# Designing a minibinder against ApaG

## The target and its site

The target is protein ApaG from Sphingosinicellaceae, and the sequence used may represent one domain of it. Its binding site spans several beta strands, neighbouring loops and a small helical stretch. The binder is a 76-residue minibinder with three helices.

Target sequence: MPGLFSAVATTEGISVRVQPRYAADQSDPANGHWVWHYHIRVENGSGMEVQLIDRHWIITDGHGVRKDVMGEGVVGEQPVIAPGGSYDYVSGCPLATPMGYMVGRFGMVDGGGRRFEVAIPGFDLLSPDAKGAAN

Starting binder: MSIVEKLKEEAYELLKKALDESERNGASLMTAFLRILEKLFERYGGYFSYEDIQDILFSIFYIVREELEEERRRKQ

In silico complex, binder last:
Amino acid sequence: MPGLFSAVATTEGISVRVQPRYAADQSDPANGHWVWHYHIRVENGSGMEVQLIDRHWIITDGHGVRKDVMGEGVVGEQPVIAPGGSYDYVSGCPLATPMGYMVGRFGMVDGGGRRFEVAIPGFDLLSPDAKGAAN
Amino acid sequence: MSIVEKLKEEAYELLKKALDESERNGASLMTAFLRILEKLFERYGGYFSYEDIQDILFSIFYIVREELEEERRRKQ
Repeated sequence: MPGLFSAVATTEGISVRVQPRYAADQSDPANGHWVWHYHIRVENGSGMEVQLIDRHWIITDGHGVRKDVMGEGVVGEQPVIAPGGSYDYVSGCPLATPMGYMVGRFGMVDGGGRRFEVAIPGFDLLSPDAKGAAN
Repeated sequence: MSIVEKLKEEAYELLKKALDESERNGASLMTAFLRILEKLFERYGGYFSYEDIQDILFSIFYIVREELEEERRRKQ
């Protein structure tokens, strides 16, 4: 589904767009399980080929507990993105709270072999339980 | 076939079976997802972290859901 992206960040001509969606069918709030899917689009407006090498997420739950998630690639891939090209993927985030927050970075290599980091914009993870609790 | 491709293929088959079961009899998708994640970590934890397997499994889950929805539309 072409999505509305709720957050965007641009670093050295590389734009990262994010759209989270609460996954009610994978969630089980009665047992303390909340799941969001998030759609990422990485757009290469830099004029050079780039390759995504690794990821680093900082995830904060509704209790303020922070967790770092680091790994090679995304969804088992280290995509090479041509100038003017883009790469899309979907993954997910489980929390033990009905709300949280994610922000991160992608490690990249450009066509000249230079390593650099690209910001992933921060975004809220909100479930219907979190919005209802405000009353 | 690379080890990551083997992981993805196994994840796909397990998740497709779980989604078919859920549609047929209402079996819990959350329970199936967690069981599959533990099984895949048992098999592939020597090659991939728990978090990498989870990252992949969420992606495959989304793909399988999309394919099943496409099949339903084409049958109508």

All structures and binding effects described here come from computation, and none is measured. Each trial makes one or more swaps in the incumbent, the best binder so far, and is compared with it.

## The central strands and the target's His33

Trial 1. If p.Lys8Ser + p.Phe58Gly were made, binding would probably be severely compromised. In the incumbent, Lys8 on helix 1 forms a salt bridge with the target's Glu77 and a hydrogen bond to its Val75 backbone. Phe58 on helix 3 lies against the target's Gln26, Val35, Ser91, Gly92 and Pro94. The variant has no reliable placement on the target. Serine lacks lysine's reach and charge, while glycine removes a broad packing surface and tends to destabilize helices, so either swap could be responsible.

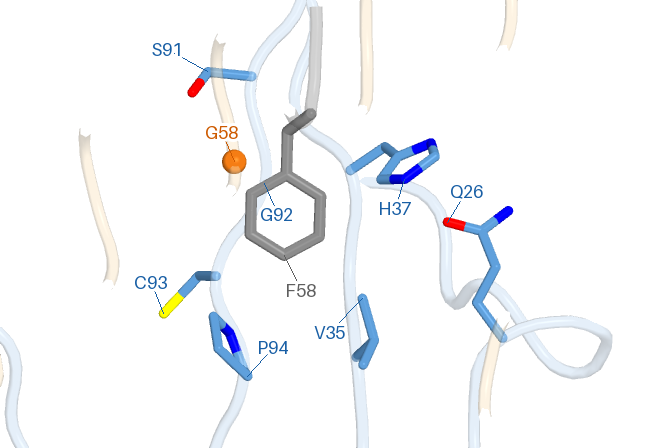
The swap p.Phe58Gly near the target's Gln26, Val35, Ser91 and Pro94, with the old side chain gray, the new one orange and target residues blue. Each close-up shows one of several predicted models, with close polar atoms joined by dashes; some don't hold up in repeat predictions, and the text doesn't count them.

Trial 2. When placed in the incumbent, p.Met30Tyr favorably shifts predicted binding. Met30 on helix 2 rests against the target's Asp28 and His33. Tyrosine keeps the His33 packing and adds a hydrogen bond to it, while the binder's Glu51 gains a backbone hydrogen bond with the target's Arg55. A ring with a polar tip plausibly suits histidine, which is both aromatic and polar. Tyr30 is carried forward.

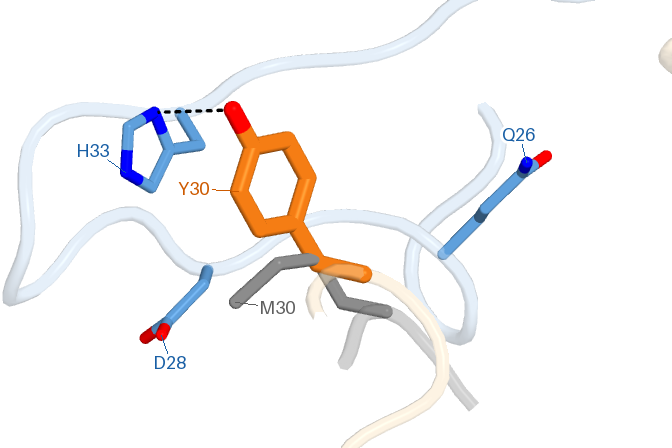
The swap p.Met30Tyr beside the target's Gln26, Asp28 and His33.

## Helix 3 near the target's Arg55 and Val75

Trial 3. With p.Ser59Thr in place, the binder is predicted to underperform the incumbent, which stays. Like serine, threonine touches the target's Val75 and hydrogen-bonds to its Val90 backbone. One helical turn away, however, the binder's Asp55 loses its salt bridge to the target's Arg55. Threonine's branch close to the backbone may nudge the helix enough to disturb that pair.

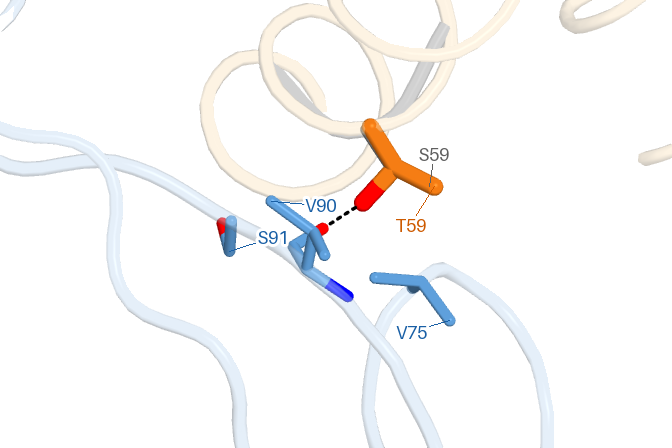
The swap p.Ser59Thr with the target's Val75, Val90 and Ser91.

Trial 4. If p.Asp55Asn + p.Tyr62Phe were made, binding would probably be weakened. Asn55 retains aspartate's hydrogen bonds to the target's Ser91 and Val75 backbone, but a neutral amide cannot form the salt bridge with the target's Arg55. The binder's Glu51 also loses its backbone bond to that arginine. Phe62 meets the target's Val90 just as tyrosine does. Lost charge is the likelier explanation, though the swaps are not separated, and neither is kept.

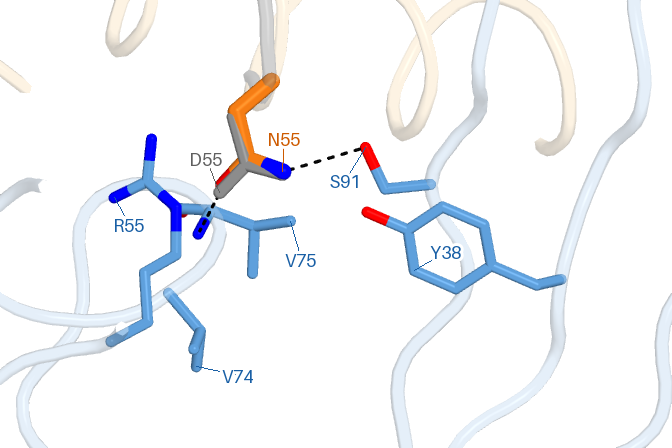
The swap p.Asp55Asn among the target's Tyr38, Arg55, Val74, Val75 and Ser91.

Trial 5. Introduced into the incumbent, p.Asp52Trp shifts predicted binding very unfavorably. The binder's Asp52 also forms a salt bridge with the target's Arg55, and with tryptophan there the complex has no dependable arrangement. Losing the charge, adding a bulky ring, or both may be the cause. The incumbent keeps Asp52.

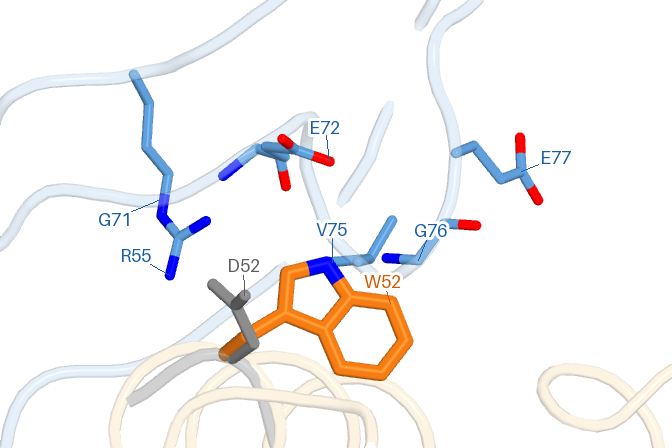
The swap p.Asp52Trp, overlaid on the earlier design's pose, near the target's Arg55, Val75 and Glu77.

Trial 6. With p.Asp52Trp + p.Phe58Asn in place, the binder is expected to fall far below the incumbent. How it would dock is uncertain. Besides removing the salt bridge to the target's Arg55, this variant puts a small amide where a ring covers the target's Val35, Gly92 and Pro94. Because Trp52 is already so costly alone, we learn little about Asn58.

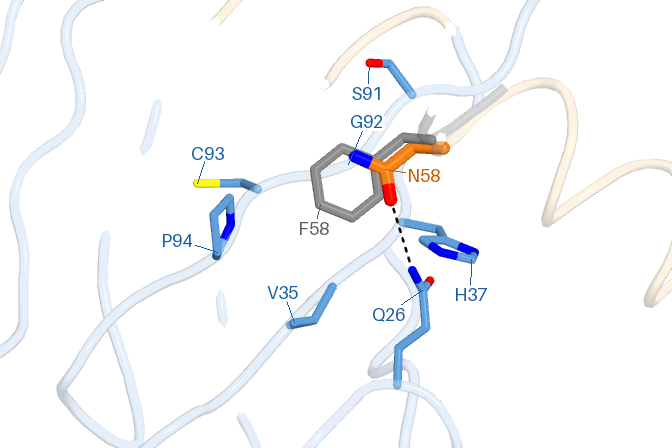
The swap p.Phe58Asn facing the target's Gln26, Val35, Gly92 and Pro94.

## The two flanks, at the target's His33 and Arg55

Trial 7. If p.Tyr30Phe were made, binding would probably be greatly impaired. This swap removes only the hydroxyl, and with it the means of making tyrosine's side-chain hydrogen bond to the target's His33. No trustworthy bound structure emerges. The hydroxyl therefore seems important when position 30 carries a ring. It is not required for docking in general, since the starting binder docks with flexible methionine here.

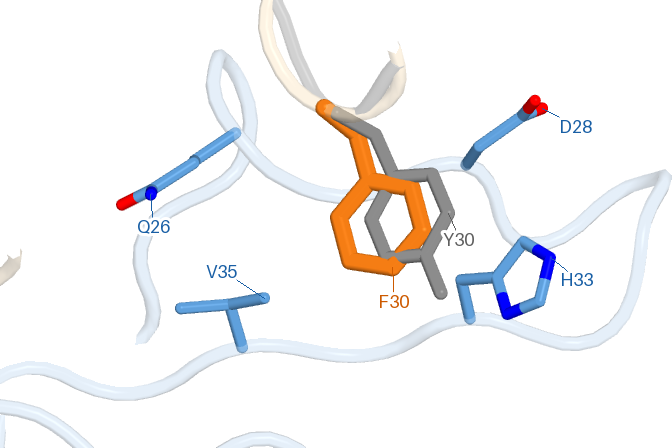
The swap p.Tyr30Phe, overlaid on the earlier design's pose, beside the target's Asp28, His33 and Val35.

Trial 8. When placed in the incumbent, p.Asp52Thr + p.Ile56Tyr sharply lowers predicted binding. Threonine cannot supply Asp52's charge to the target's Arg55. Ile56 lies against the target's Val75 and Gly76, where a larger tyrosine might crowd the loop. The variant's position on the target is unresolved, and either change could account for that.

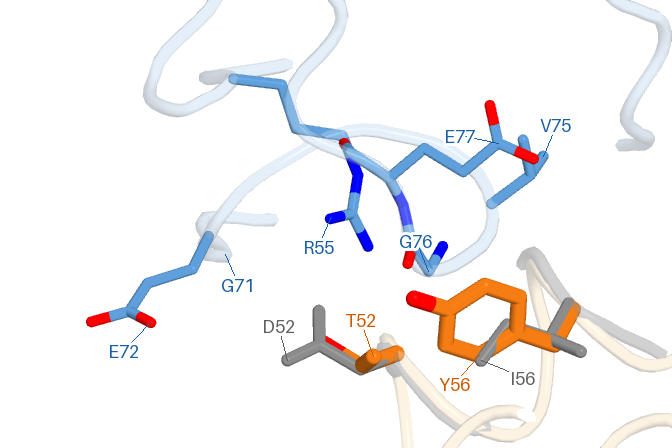
The swaps p.Asp52Thr + p.Ile56Tyr, overlaid on the earlier design's pose, near the target's Arg55, Val75 and Gly76.

Trial 9. With p.Tyr30Phe + p.Asp52Glu in place, the binder is predicted to trail the incumbent by a wide margin. The incumbent uses these positions to reach the target's His33 and Arg55, but the variant settles into no convincing complex. Glutamate preserves the charge on a longer side chain. Since Phe30 alone has a similar effect, whether position 52 tolerates glutamate remains open.

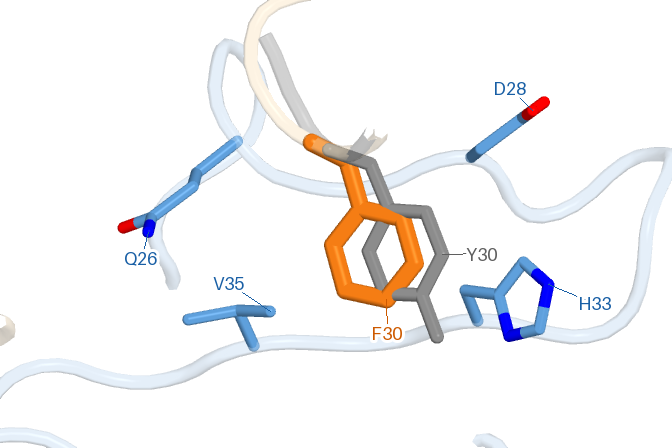
The swap p.Tyr30Phe, superposed on the earlier design's pose, with the target's Gln26, Asp28 and His33.

Trial 10. If p.Val4Ile + p.Asp55Asn were made, binding would probably be much weaker. Ile4 on helix 1 touches the target's Gly76 as valine does. Asn55 keeps its hydrogen bonds with the target's Ser91 but loses contact with the target's Arg55 and Val75, and the binder's Glu51 again loses its backbone bond. Both Asn55 variants thus give up the salt bridge and score behind the incumbent, which suggests that the charge matters. The extra bulk at position 4 may contribute to the larger drop here.

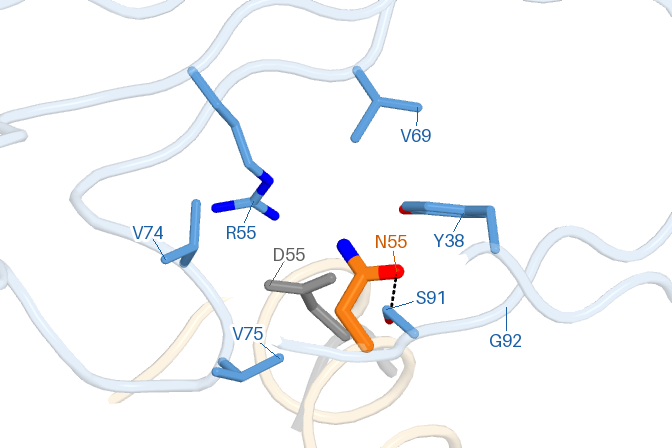
The swap p.Asp55Asn with the target's Arg55, Val69, Val75 and Ser91.

## The edge around the target's Asp25 and His37

Trial 11. Introduced into the incumbent, p.Leu29Phe + p.Tyr30Met moves predicted binding strongly downward. Leu29 on helix 2 rests on the target's Asp25, while Tyr30 bonds to its His33. The variant cannot be placed with confidence. Returning to methionine undoes the gain of trial 2, but Met30 is compatible with docking in the starting binder, so the larger ring at position 29 probably adds a cost.

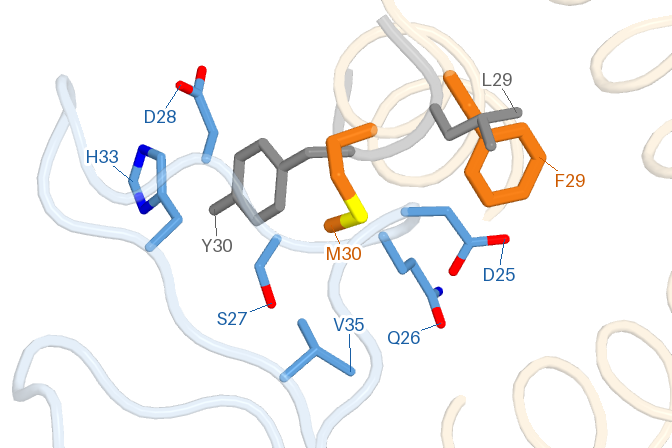
The swaps p.Leu29Phe + p.Tyr30Met, overlaid on the earlier design's pose, near the target's Asp25, Asp28 and His33.

Trial 12. With p.Tyr30Phe + p.Phe61Tyr in place, the binder is expected to perform far below the incumbent. Tyr61 on helix 3 preserves phenylalanine's packing against the target's Gln26 and His37 and adds a hydrogen bond to its Asp25. Phe30 still touches the target's His33 but makes no hydrogen bond, and the binder's Glu51 loses its backbone bond to the target's Arg55. The new bond apparently cannot offset the cost of Phe30.

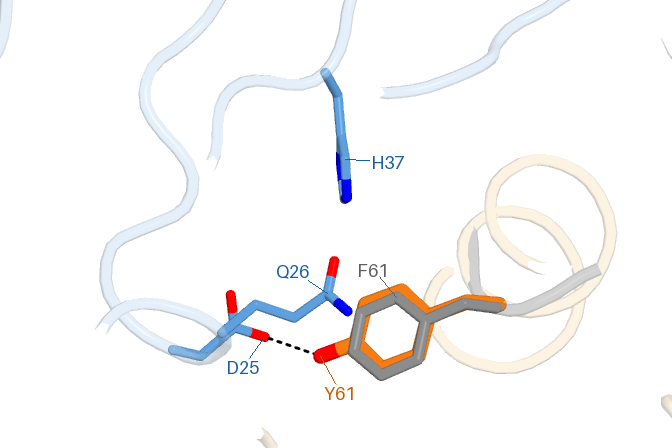
The swap p.Phe61Tyr beside the target's Asp25, Gln26 and His37.

Trial 13. If p.Leu29Val + p.Tyr62Asn were made, binding would probably suffer heavily. Both swaps shrink side chains that touch the target, Leu29 at its Asp25 and Tyr62 at its Val90. No credible docking arrangement is found. Reduced packing is a reasonable inference, but it cannot be assigned to either position. The incumbent remains the design from trial 2.

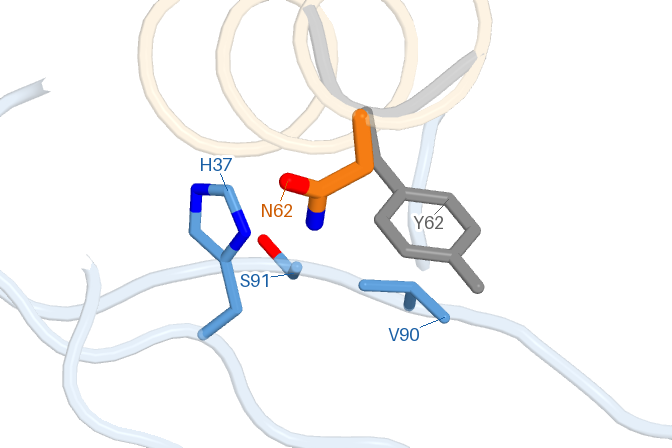
The swap p.Tyr62Asn, overlaid on the earlier design's pose, near the target's His37, Val90 and Ser91.

## The polar contacts of helix 3

Trial 14. When placed in the incumbent, p.Glu51Asp + p.Ser59Asn shifts predicted binding favorably. Asp51 keeps glutamate's packing on the target's Val69 and trades the backbone bond to the target's Arg55 for a salt bridge with its Lys67. Asn59, like serine, touches the target's Val75 and hydrogen-bonds to its Val90 backbone. The shorter acid may be better placed to meet the lysine, although neither swap is tested alone. Both are carried forward.

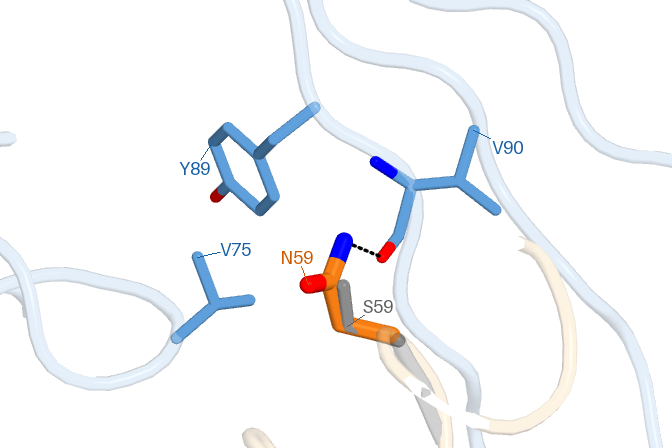
The swap p.Ser59Asn with the target's Val75, Tyr89 and Val90.

Trial 15. With p.Ser22His + p.Asp55Glu in place, the binder is predicted to outperform the incumbent. Position 22 on helix 1 has no persistent contact with the target before or after. Glu55 retains the salt bridge to the target's Arg55, the bond to its Val75 backbone and a backbone bond with its Ser91. It gives up aspartate's other hydrogen bond to that serine but now reaches the target's Val74. Greater reach with the same charge is a plausible benefit, though His22 could act indirectly. Both swaps join the incumbent.

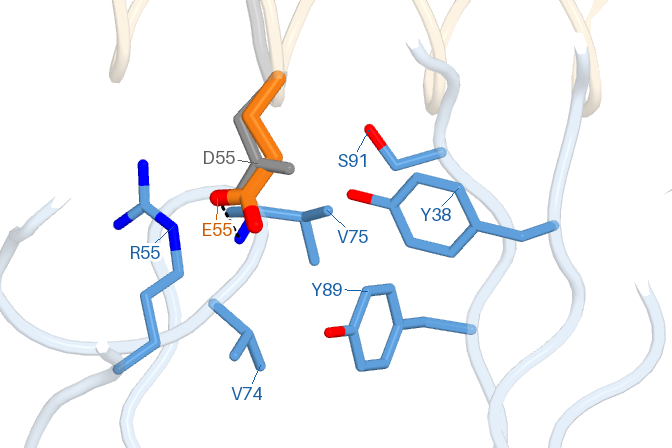
The swap p.Asp55Glu among the target's Arg55, Val74, Val75 and Ser91.

## The periphery and the target's Gly76 loop

Trial 16. If p.Lys39Met + p.Val64Ala were made, binding would probably be compromised. Neither position 39 on helix 2 nor position 64 on helix 3 consistently touches the target in either design, so the contacts do not explain this result. The incumbent is unchanged.

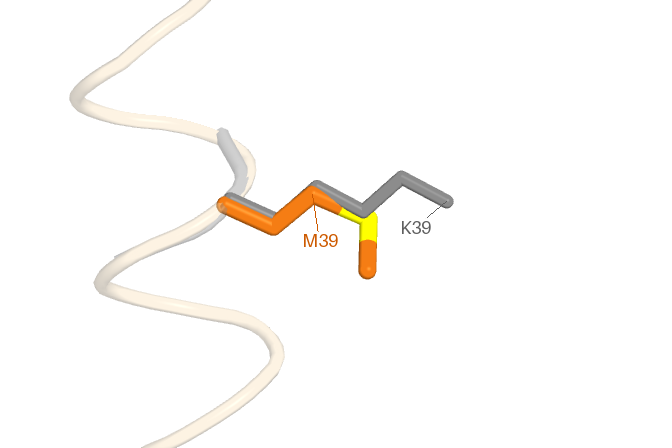
The swap p.Lys39Met, with no target residue close enough to be drawn.

Trial 17. Introduced into the incumbent, p.Val4Leu + p.Ile60Leu shifts predicted binding unfavorably. Leu4 still meets the target's Gly76, and position 60 has no lasting target contact with either side chain. The binder's Tyr30 gains packing on the target's Gln26, but its Lys8 loses both the salt bridge to the target's Glu77 and the bond to its Val75 backbone. The swaps may displace helix 1, and neither is kept.

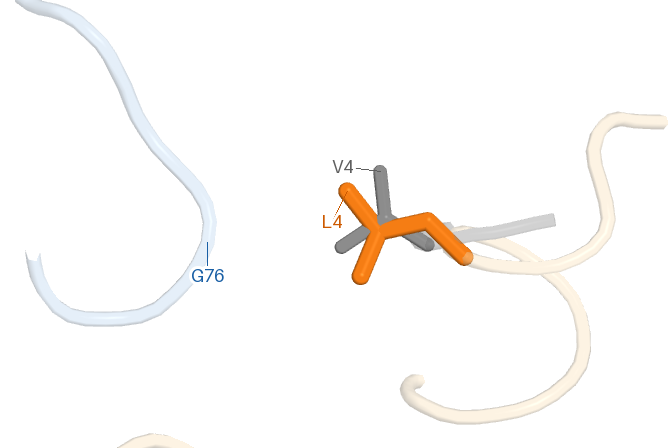
The swap p.Val4Leu next to the target's Gly76.

## The interface as a whole

The best design is that of trial 15, carrying p.Ser22His + p.Met30Tyr + p.Glu51Asp + p.Asp55Glu + p.Ser59Asn. It is predicted to bind far better than the starting binder, and its interface is modelled with confidence.

Final binder: MSIVEKLKEEAYELLKKALDEHERNGASLYTAFLRILEKLFERYGGYFSYDDIQEILFNIFYIVREELEEERRRKQ

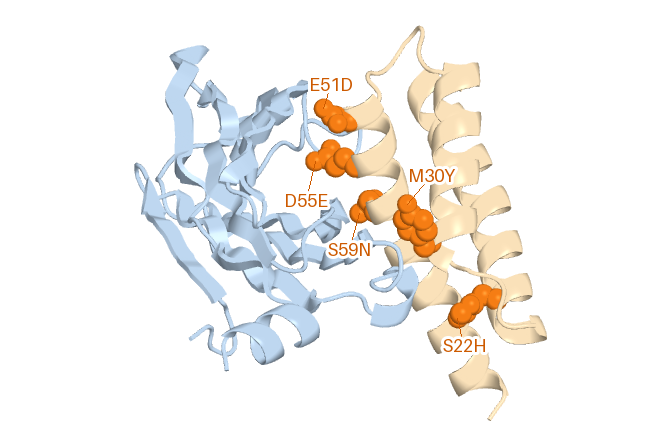
The whole final complex, with the target pale blue, the binder pale orange and side chains that differ from the start shown as orange spheres.

The predictions favor a binder whose helix 3 presents acids to the target's basic residues: Asp51 toward Lys67, and Asp52 and Glu55 toward Arg55. Further along that helix, the binder's aromatic Phe58, Phe61 and Tyr62 cover the target's Pro94, His37 and Val90 respectively, although their individual contributions are not isolated. Position 59 appears to suit a small polar side chain, serine or asparagine, that bonds to the target's Val90 backbone.

On one flank, the predictions favor the binder's Tyr30, with its hydroxyl available to the target's His33, alongside the binder's Leu29. On the other, the best design keeps Val4 and Ile56 against the target's Gly76 loop, and Lys8 paired with the target's Glu77.

The clearest swaps to avoid, each predicted to weaken binding on its own, are phenylalanine at binder position 30, tryptophan at 52 and threonine at 59. Combined swaps also argue, less directly, against neutralizing position 55, shrinking the rings at 58 and 62, or enlarging the side chains at 4 and 56.